# Design review: a nanobody against small nuclear ribonucleoprotein E

## The starting design

The target was the probable small nuclear ribonucleoprotein E of Caenorhabditis. All structures and binding changes described here are predictions from a computational model, not experimental observations.

Target sequence: MSQRKIQKVMVQPVNLIFRYLQNRTRVQIWLYEDVTHRLEGYIIGFDEFMNVVFDEAEEVNMKTKGRNKIGRILLKGDNITLIHAAAQEA

Starting nanobody: QWQLVESGGGLVQAGGSLRLSCTASGFTDPIISTGWYRQTAGNEREWVAFISSGGSTNYADSVEGRFTISRDNAKNTVYLQMNSLKPEDTAVYYCAAIYRDRVTRMYFKYWGQGTPVTVSS

Predicted complex (target, then binder):
């Protein structure tokens, strides 16, 4: 099968983050090499390197499900494994 | 200095219509999209609609089919036409613009001051 017959739909990660910023969607962020905690909050700023300014952020303990409020933070893109809407909790 | 100025809010009977306006001035960074949000007392601000610089539109489920967002580039103004209004549409309506900061190159949201809308039954 030639490469021309398969159209690959490219979804840039920045477009998804832009929609979260635009729609004020509460999101959950999975951290790189840390399965014990996740972050939840609202994206209020971001750049093309996936650095994210996160507001009303909470740290969620994945074993106990306890929550710790941490407020407004900058999260470096290198620490992000996955971002999804909090209502779709995986 | 940057301004987003909302207008057109007021008191209207259920089933009626209002058109909100959001006029941008003084922006030194490019505006990527403009949206409408609304907030009732004791609740978080919720998204209503947006329009991109390219003209793409999107609506929250609760308003789709009743509200229409549009833009007049000559007036640097974004409109929200609200038809078939219901008492649950009562809120303070905010305009916001997503822009790209030319120094940090981060995307941020800039908020207007809001315009109140009351829909009486």
């Amino acid at each position: 099968m030639s490469q021309r017959k398969i159209q690959k739909v490219m979804v840039q990660p920045v477009n998804l983050i832009f929609r979260y910023l635009q729609n004020r969607t509460r999101v959950q962020i999975w951290l790189y090499e840390d399965v014990t905690h996740r972050l939840e909050g609202y994206i209020i700023g971001f750049d093309e390197f996936m650095n994210v300014v996160f507001d009303e952020a909470e740290e969620v303990n994945m074993k106990t499900k306890g929550r710790n409020k941490i407020g407004r933070i900058l999260l470096k893109g290198d620490n992000i494994t996955l971002i999804h809407a909090a209502a779709q909790e995986a | 200095q940057w301004q987003l100025v909302e207008s057109g809010g007021g008191l209207v009977q259920a089933g009626g219509s209002l058109r909100l306006s959001c006029t941008a001035s003084g922006f030194t960074d490019p505006i990527i999209s403009t949206g409408w949000y609304r907030q009732t007392a004791g609740n978080e601000r919720e998204w209503v609609a947006f329009i991109s610089s390219g003209g793409s539109t999107n609506y929250a489920d609760s308003v789709e089919g009743r509200f229409t967002i549009s833009r007049d580039n000559a007036k640097n103004t974004v409109y929200l036409q609200m038809n078939s209004l219901k008492p649950e549409d009562t809120a303070v309506y905010y305009c916001a613009a997503i822009y790209r900061d030319r120094v940090t190159r981060m995307y941020f949201k800039y908020w207007g001051q809001g315009t109140p809308v009351t829909v009486s039954s």

Residues are numbered sequentially along each chain, not by an antibody scheme.

The nanobody lay across a target helix and a neighboring strand. At the helix, its Ile32 touched target Phe18, while Ser33, Tyr37 and Phe50 surrounded target Gln22. Binder Trp47 rested on target Asn23, and Ile98 and Lys109 of CDR3 met target Leu21.

Binder residues 106 to 108 followed the strand, with Tyr107 hydrogen bonded to target Phe46, backbone to backbone. Salt bridges joined binder Arg100 and Arg105 to target Glu48, and binder Glu44 to target Arg24.

## The helix face and the adjoining strand

The first variant changed isoleucine 98 to leucine, methionine 106 to leucine and phenylalanine 108 to arginine. On the target, the isoleucine had covered Phe18, Leu21 and Gln22, the methionine Phe46 and Asp47, and the phenylalanine Gly45. The predicted effect was negative, so the starting design was retained. No reliable pose emerged, leaving the cause unresolved.

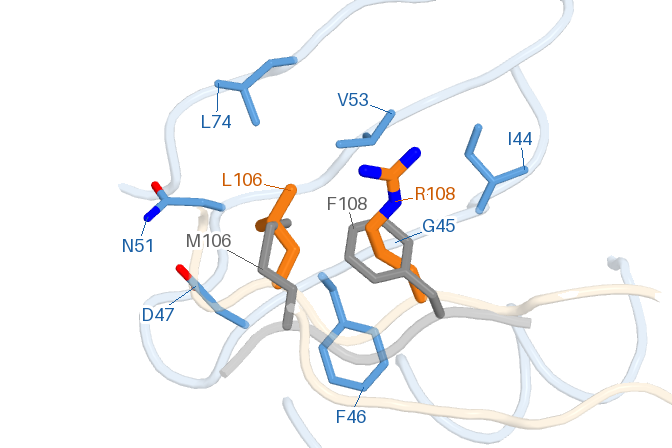
Methionine 106 to leucine and phenylalanine 108 to arginine near target Gly45, Phe46 and Asp47, with old side chains gray, new ones orange and target residues blue. These views use one predicted model apiece and draw its polar contacts as dashes; the text goes by what most predictions agree on, which may be fewer bonds.

Next came phenylalanine 50 to tryptophan in CDR2, where the old ring had leaned on target Gln22. Computed binding went up, making this the best design so far. Tryptophan kept the packing and added a hydrogen bond to Gln22. Its broader ring and NH donor probably suited this polar end of the helix.

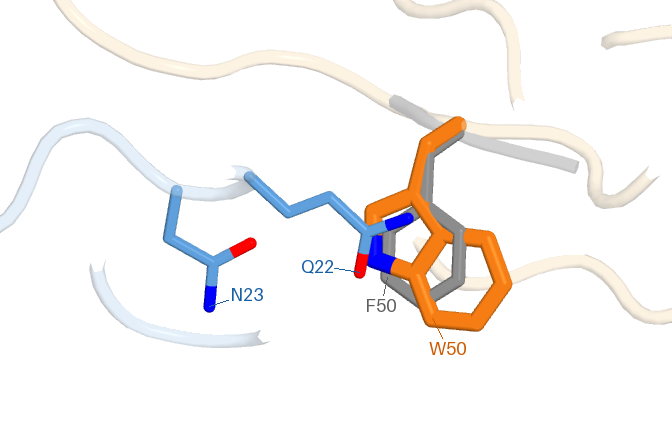
Phenylalanine 50 to tryptophan beside target Gln22 and Asn23.

On that background, a variant combined serine 33 to threonine, isoleucine 98 to asparagine and phenylalanine 108 to leucine. The serine had hydrogen bonded to target Gln22, the isoleucine had covered the helix, and the phenylalanine had touched target Gly45. The modelled interaction got stronger, and all three mutations were carried forward.

Thr33 kept the hydrogen bond and also packed against Gln22, plausibly through its extra methyl group. Asn98 met the same helix residues as before, while Leu108 only grazed the target. Binder Arg45 gained a backbone hydrogen bond to target Arg24, although the salt bridge to Arg24 and the bond from Trp50 to Gln22 were lost. No single mutation could be credited.

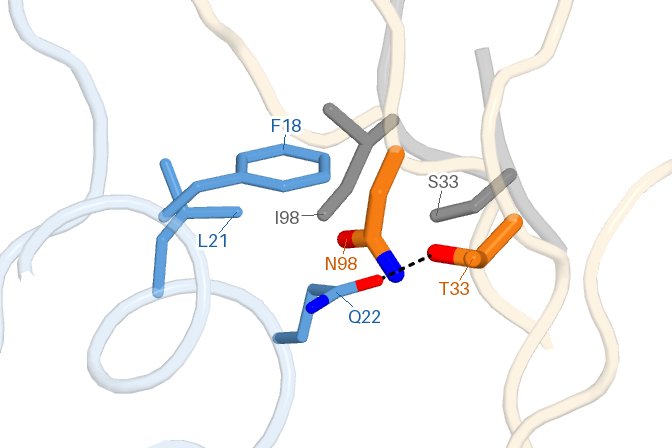
Isoleucine 98 to asparagine and serine 33 to threonine against target Phe18, Leu21 and Gln22.

## CDR2 at the helix end, with its CDR3 partners

Binder Trp50 now lay against target Gln22 and hydrogen bonded to target Asn23. Changing tryptophan 50 to phenylalanine scored below the best design so far. The smaller ring still reached Gln22 but could not bond to Asn23, and binder Tyr37 and Arg45 also lost contacts. This again suggested a preference for a large ring with a hydrogen bond donor.

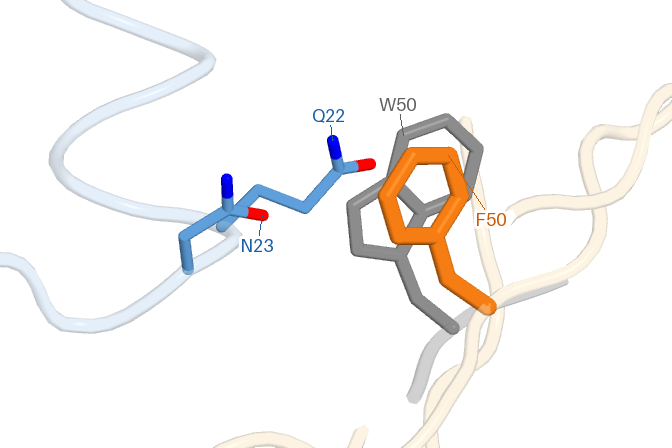
Tryptophan 50 to phenylalanine beside target Gln22 and Asn23.

Tryptophan 50 to serine, at the same helix contact, was paired with tyrosine 107 to glycine. The tyrosine had nestled among target Val14, Phe18 and Phe46. Computed binding fell sharply, and the nanobody could not be placed with confidence. Removing both aromatic side chains probably cost too much packing surface.

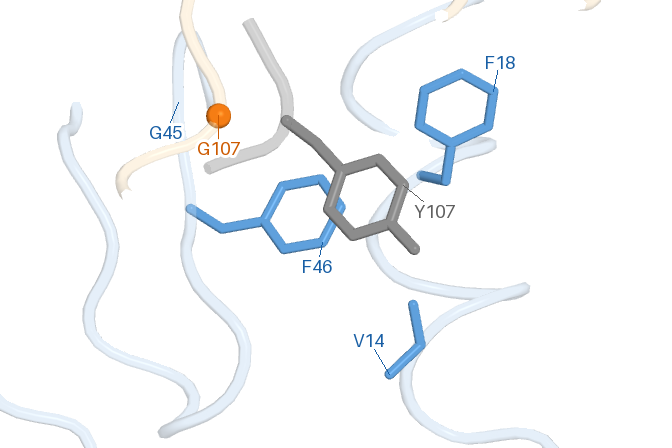
Tyrosine 107 to glycine near target Val14, Phe18 and Phe46.

Another variant joined tryptophan 50 to phenylalanine with asparagine 98 to isoleucine; the asparagine had touched target Phe18, Leu21 and Gln22. Predicted binding was essentially unchanged, and the variant was not adopted. Phe50 again lacked the bond to target Asn23, while Ile98 kept the same neighbors. Since Phe50 alone had been unfavorable, isoleucine apparently compensated, perhaps by better matching the nonpolar Phe18 and Leu21.

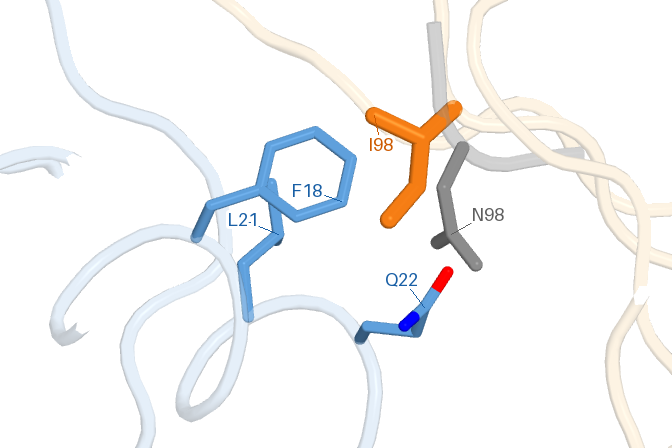
Asparagine 98 to isoleucine against target Phe18, Leu21 and Gln22.

Tryptophan 50 to phenylalanine was then combined with methionine 106 to leucine, where methionine had rested on target Phe46. The predicted effect was strongly negative, with no dependable pose. The loss exceeded that from Phe50 alone, suggesting that branched leucine fitted the strand less well than flexible methionine.

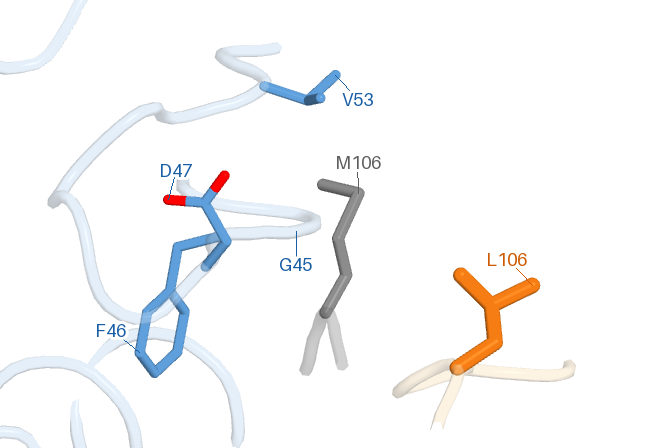
Methionine 106 to leucine near target Gly45, Phe46 and Asp47, with the variant laid onto the earlier design's pose.

## Around target Phe18, Leu21 and Gln22

The next variant changed asparagine 98 to leucine, over the helix face, and lysine 109 to arginine. The lysine had packed against target Leu21 and hydrogen bonded to its backbone. The pair was predicted to improve binding and became part of the best design so far.

Leu98 covered target Phe18, Leu21 and Gln22. Arg109 kept the hydrogen bond but gave up the packing and lay near the like-charged target Arg24. Binder Thr33 now reached Phe18, and binder Glu44 regained its salt bridge to Arg24 while losing a hydrogen bond to target Tyr42. A nonpolar residue at 98 was a plausible source of the gain, though the mutations were not separated.

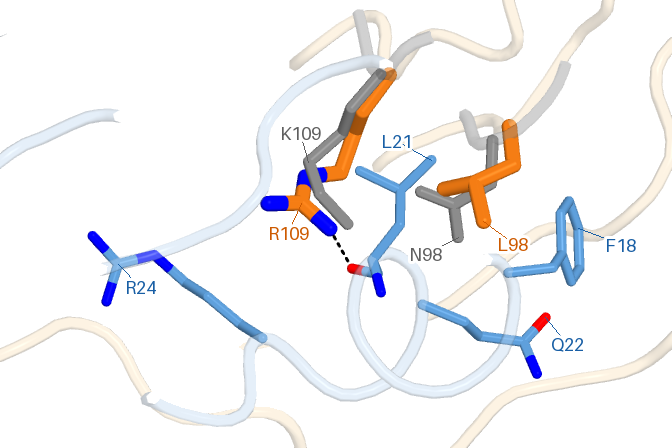
Asparagine 98 to leucine and lysine 109 to arginine near target Phe18, Leu21, Gln22 and Arg24.

Threonine 33 to methionine altered the CDR1 residue that had touched target Phe18 and hydrogen bonded to target Gln22. The modelled interaction got much weaker, and no pose could be trusted. Methionine lacks the hydroxyl and may have been too long for the space.

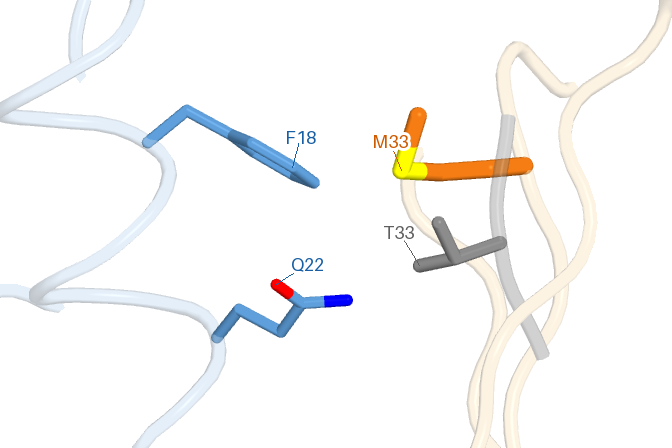
Threonine 33 to methionine beside target Phe18 and Gln22.

## CDR3 between helix and strand

Threonine 33 to asparagine, tyrosine 107 to asparagine and arginine 109 to tyrosine came together. On the target, the old residues had respectively contacted Phe18 and Gln22, the nonpolar patch of Val14, Phe18 and Phe46, and the Leu21 backbone. The variant scored far below the best design so far and had no credible pose. Putting a small polar residue on that patch was one possible cause.

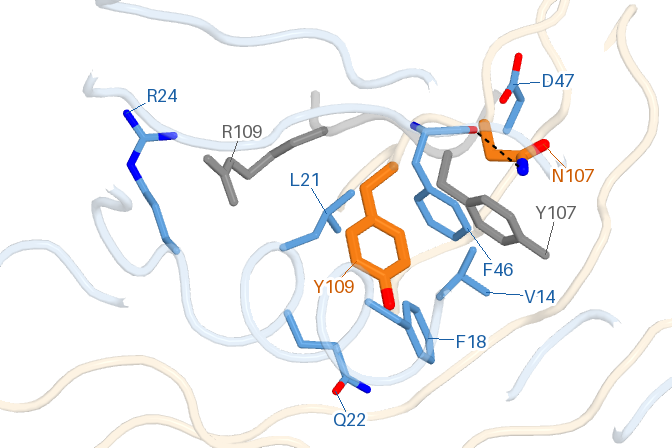
Tyrosine 107 to asparagine and arginine 109 to tyrosine near target Phe18, Leu21, Arg24 and Phe46.

Leucine 98 to isoleucine and tyrosine 107 to lysine changed residues that had shared target Phe18. Computed binding dropped steeply. Ile98 no longer reached target Gln22. Lys107 kept the backbone bond and packing with target Phe46 but lost target Val14 and Phe18. Because isoleucine had been tolerated at 98 earlier, the missing aromatic ring was the likelier cause.

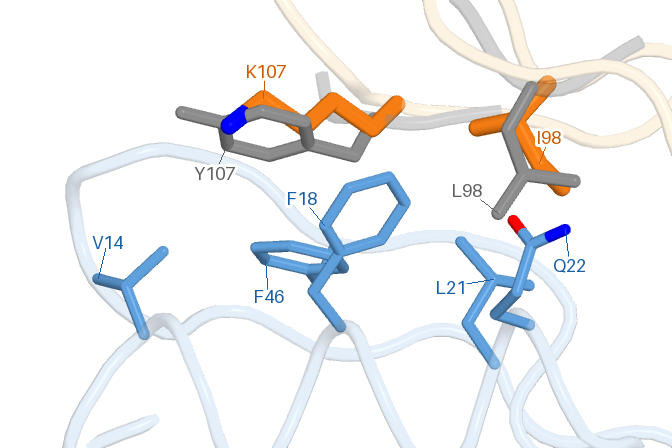
Tyrosine 107 to lysine and leucine 98 to isoleucine near target Val14, Phe18, Leu21 and Phe46.

Tryptophan 50 to serine was next paired with leucine 108 to glutamine. The tryptophan had engaged target Gln22 and Asn23, whereas the leucine had only brushed target Leu21, Ile44 and Gly45. The pair was predicted to impair binding severely. Without a reliable pose, suspicion fell on Ser50 mainly because a milder change there had already been unfavorable.

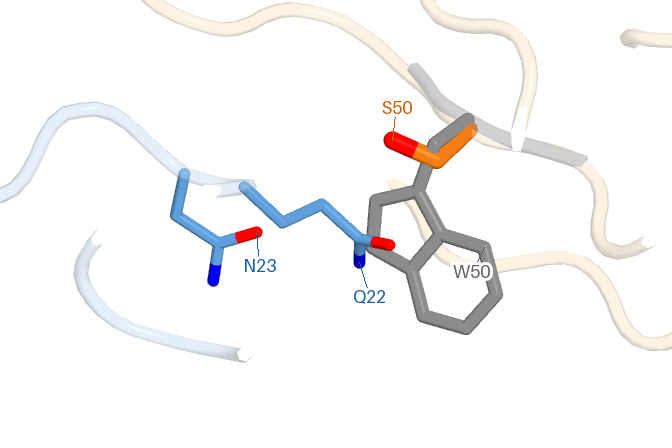
Tryptophan 50 to serine beside target Gln22 and Asn23.

A further variant carried leucine 98 to phenylalanine, tyrosine 107 to valine and arginine 109 to leucine, all at residues that had touched the target helix. The modelled interaction weakened greatly. Phe98 kept the same partners, but Val107 lost target Val14, and Leu109 traded the bond to target Leu21 for contact with target Ile44. Binder Thr33 also stopped packing against the helix, so a generally looser fit there seemed likely.

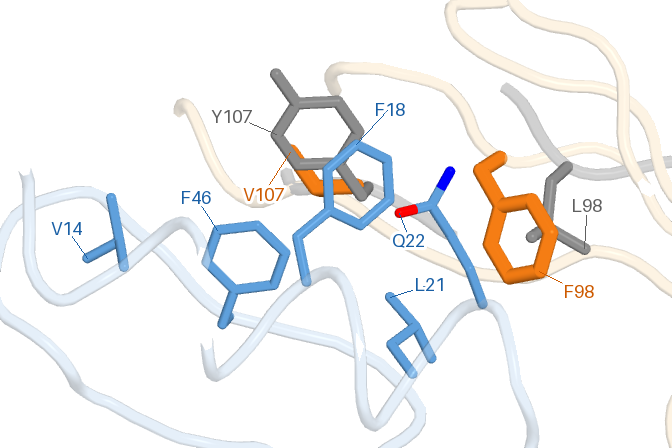
Tyrosine 107 to valine and leucine 98 to phenylalanine near target Val14, Phe18, Leu21 and Phe46.

## The charged edge at target Glu48

Tryptophan 50 to phenylalanine, arginine 100 to tryptophan and arginine 109 to serine changed the binder's polar partners for target Asn23, Glu48 and the Leu21 backbone, respectively. The predicted effect was large and negative, and the placement was uncertain. Loss of the arginines' long polar reach probably added to the cost of Phe50.

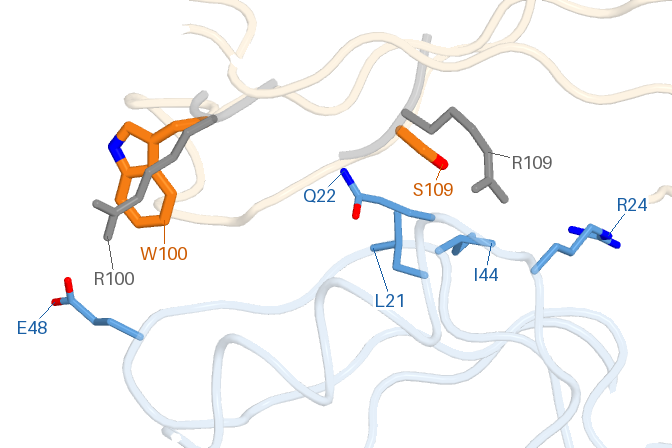
Arginine 109 to serine and arginine 100 to tryptophan near target Leu21, Arg24 and Glu48.

Threonine 33 to alanine, arginine 100 to glutamine and tyrosine 107 to tryptophan followed. The old residues had bonded to target Gln22, Glu48 and Phe46, in that order. Computed binding went far down, with no well-defined pose. The lost hydroxyl, lost charge and bulkier ring could each have contributed.

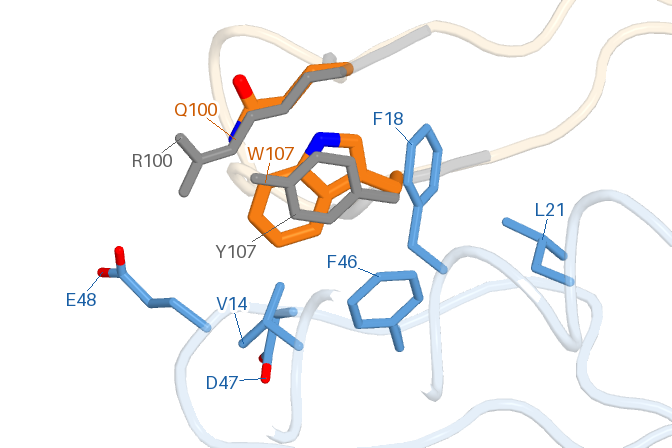
Tyrosine 107 to tryptophan and arginine 100 to glutamine near target Phe18, Phe46 and Glu48.

Another variant combined isoleucine 32 to tyrosine, arginine 100 to lysine and tyrosine 107 to threonine. Ile32 and Tyr107 had both touched target Phe18, and Arg100 had paired with target Glu48. It scored far below the best design so far. Tyr32 still met Phe18, but Lys100 made no lasting contact and Thr107 lost target Val14. Positive charge alone was apparently insufficient to hold Glu48 from position 100.

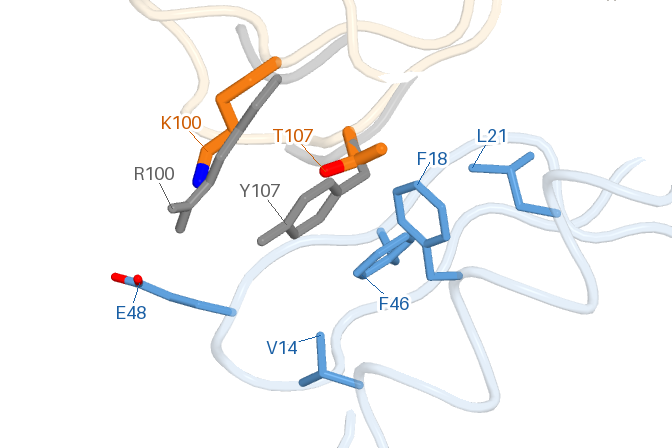
Tyrosine 107 to threonine and arginine 100 to lysine near target Val14, Phe18, Phe46 and Glu48.

Threonine 33 to glycine, arginine 105 to asparagine and leucine 108 to phenylalanine altered a bond to target Gln22, a salt bridge to target Glu48 and a glancing strand contact. The set was predicted to impair binding. The pose shifted, and Phe108 settled against target Ile44, Gly45 and Val53, while Gly33 disengaged and Asn105 scarcely reached Glu48. The added packing seemingly did not repay the lost polar bonds.

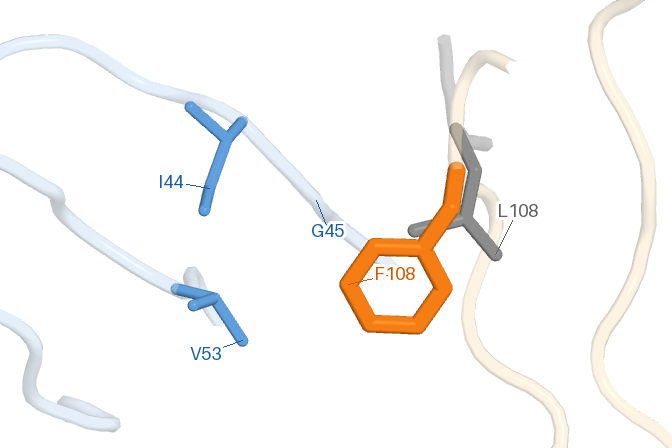
Leucine 108 to phenylalanine beside target Ile44, Gly45 and Val53.

## The nonpolar patch and the helix end

Tryptophan 50 to methionine and tyrosine 107 to valine changed the rings that had met target Gln22 and Asn23 at one site and target Val14, Phe18 and Phe46 at the other. The modelled interaction became far weaker, with no convincing pose. Hydrophobic character alone did not appear to replace both aromatic side chains.

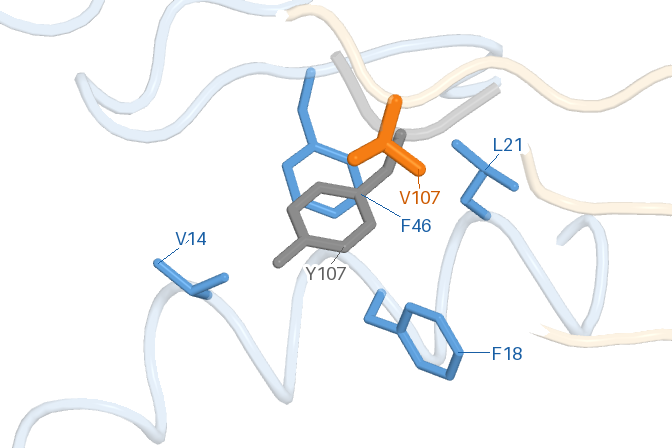
Tyrosine 107 to valine near target Val14, Phe18 and Phe46.

Threonine 33 to isoleucine and tyrosine 107 to phenylalanine changed a hydrogen bonding partner of target Gln22 and the ring on the nonpolar patch. Computed binding fell markedly, and the complex had no reliable arrangement. Both mutations removed a hydroxyl, but only the threonine's had an identified target partner, making Ile33 a suspect without clearing Phe107.

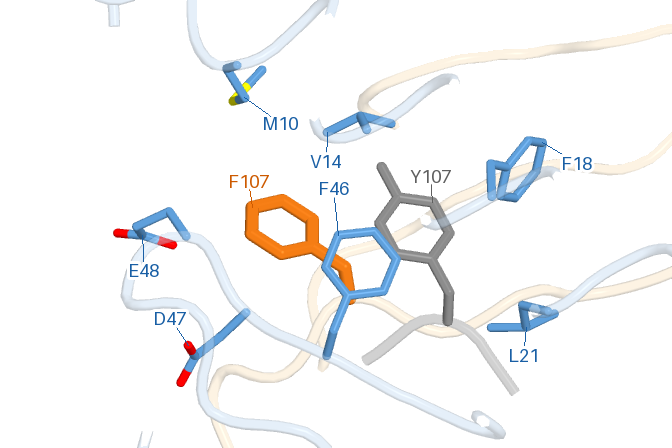
Tyrosine 107 to phenylalanine near target Met10, Val14, Phe18 and Phe46.

## The whole interface

The best design overall carried serine 33 to threonine, phenylalanine 50 to tryptophan, isoleucine 98 to leucine, phenylalanine 108 to leucine and lysine 109 to arginine. Its predicted binding was far stronger than that of the starting design, and its interface was modelled with moderate confidence.

Final nanobody: QWQLVESGGGLVQAGGSLRLSCTASGFTDPIITTGWYRQTAGNEREWVAWISSGGSTNYADSVEGRFTISRDNAKNTVYLQMNSLKPEDTAVYYCAALYRDRVTRMYLRYWGQGTPVTVSS

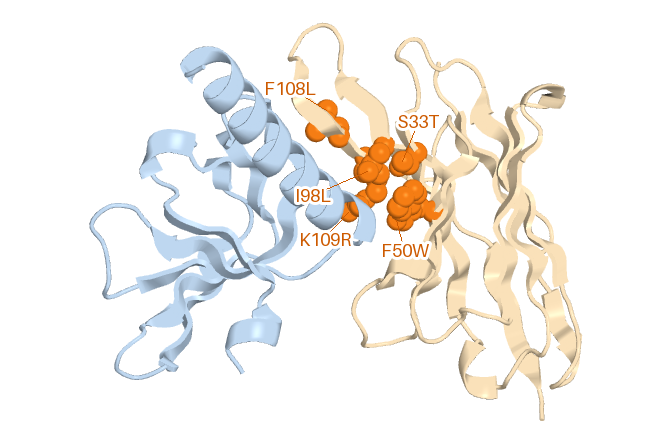
The final complex, with the target pale blue, the binder pale orange and side chains that differ from the start as orange spheres.

## What the target wants from a binder

At the target helix, the predictions favored a small hydroxyl-bearing threonine at binder position 33 and tryptophan at 50, both meeting target Gln22. Only these positions were tested by single mutations. An aliphatic residue at 98 appeared to suit target Phe18 and Leu21, alongside a long hydrogen bond donor, arginine or lysine, at 109.

Toward the strand, they favored methionine at 106, tyrosine at 107 spanning target Val14, Phe18 and Phe46, and arginines at 100 and 105 facing target Glu48. Leucine sufficed at 108. Every variant that replaced Tyr107 had much weaker predicted binding, although each carried other mutations too.

The predictions argued against a long nonpolar side chain at 33, a smaller residue at 50, leucine at 106, and giving up either Tyr107 or the salt bridges to target Glu48.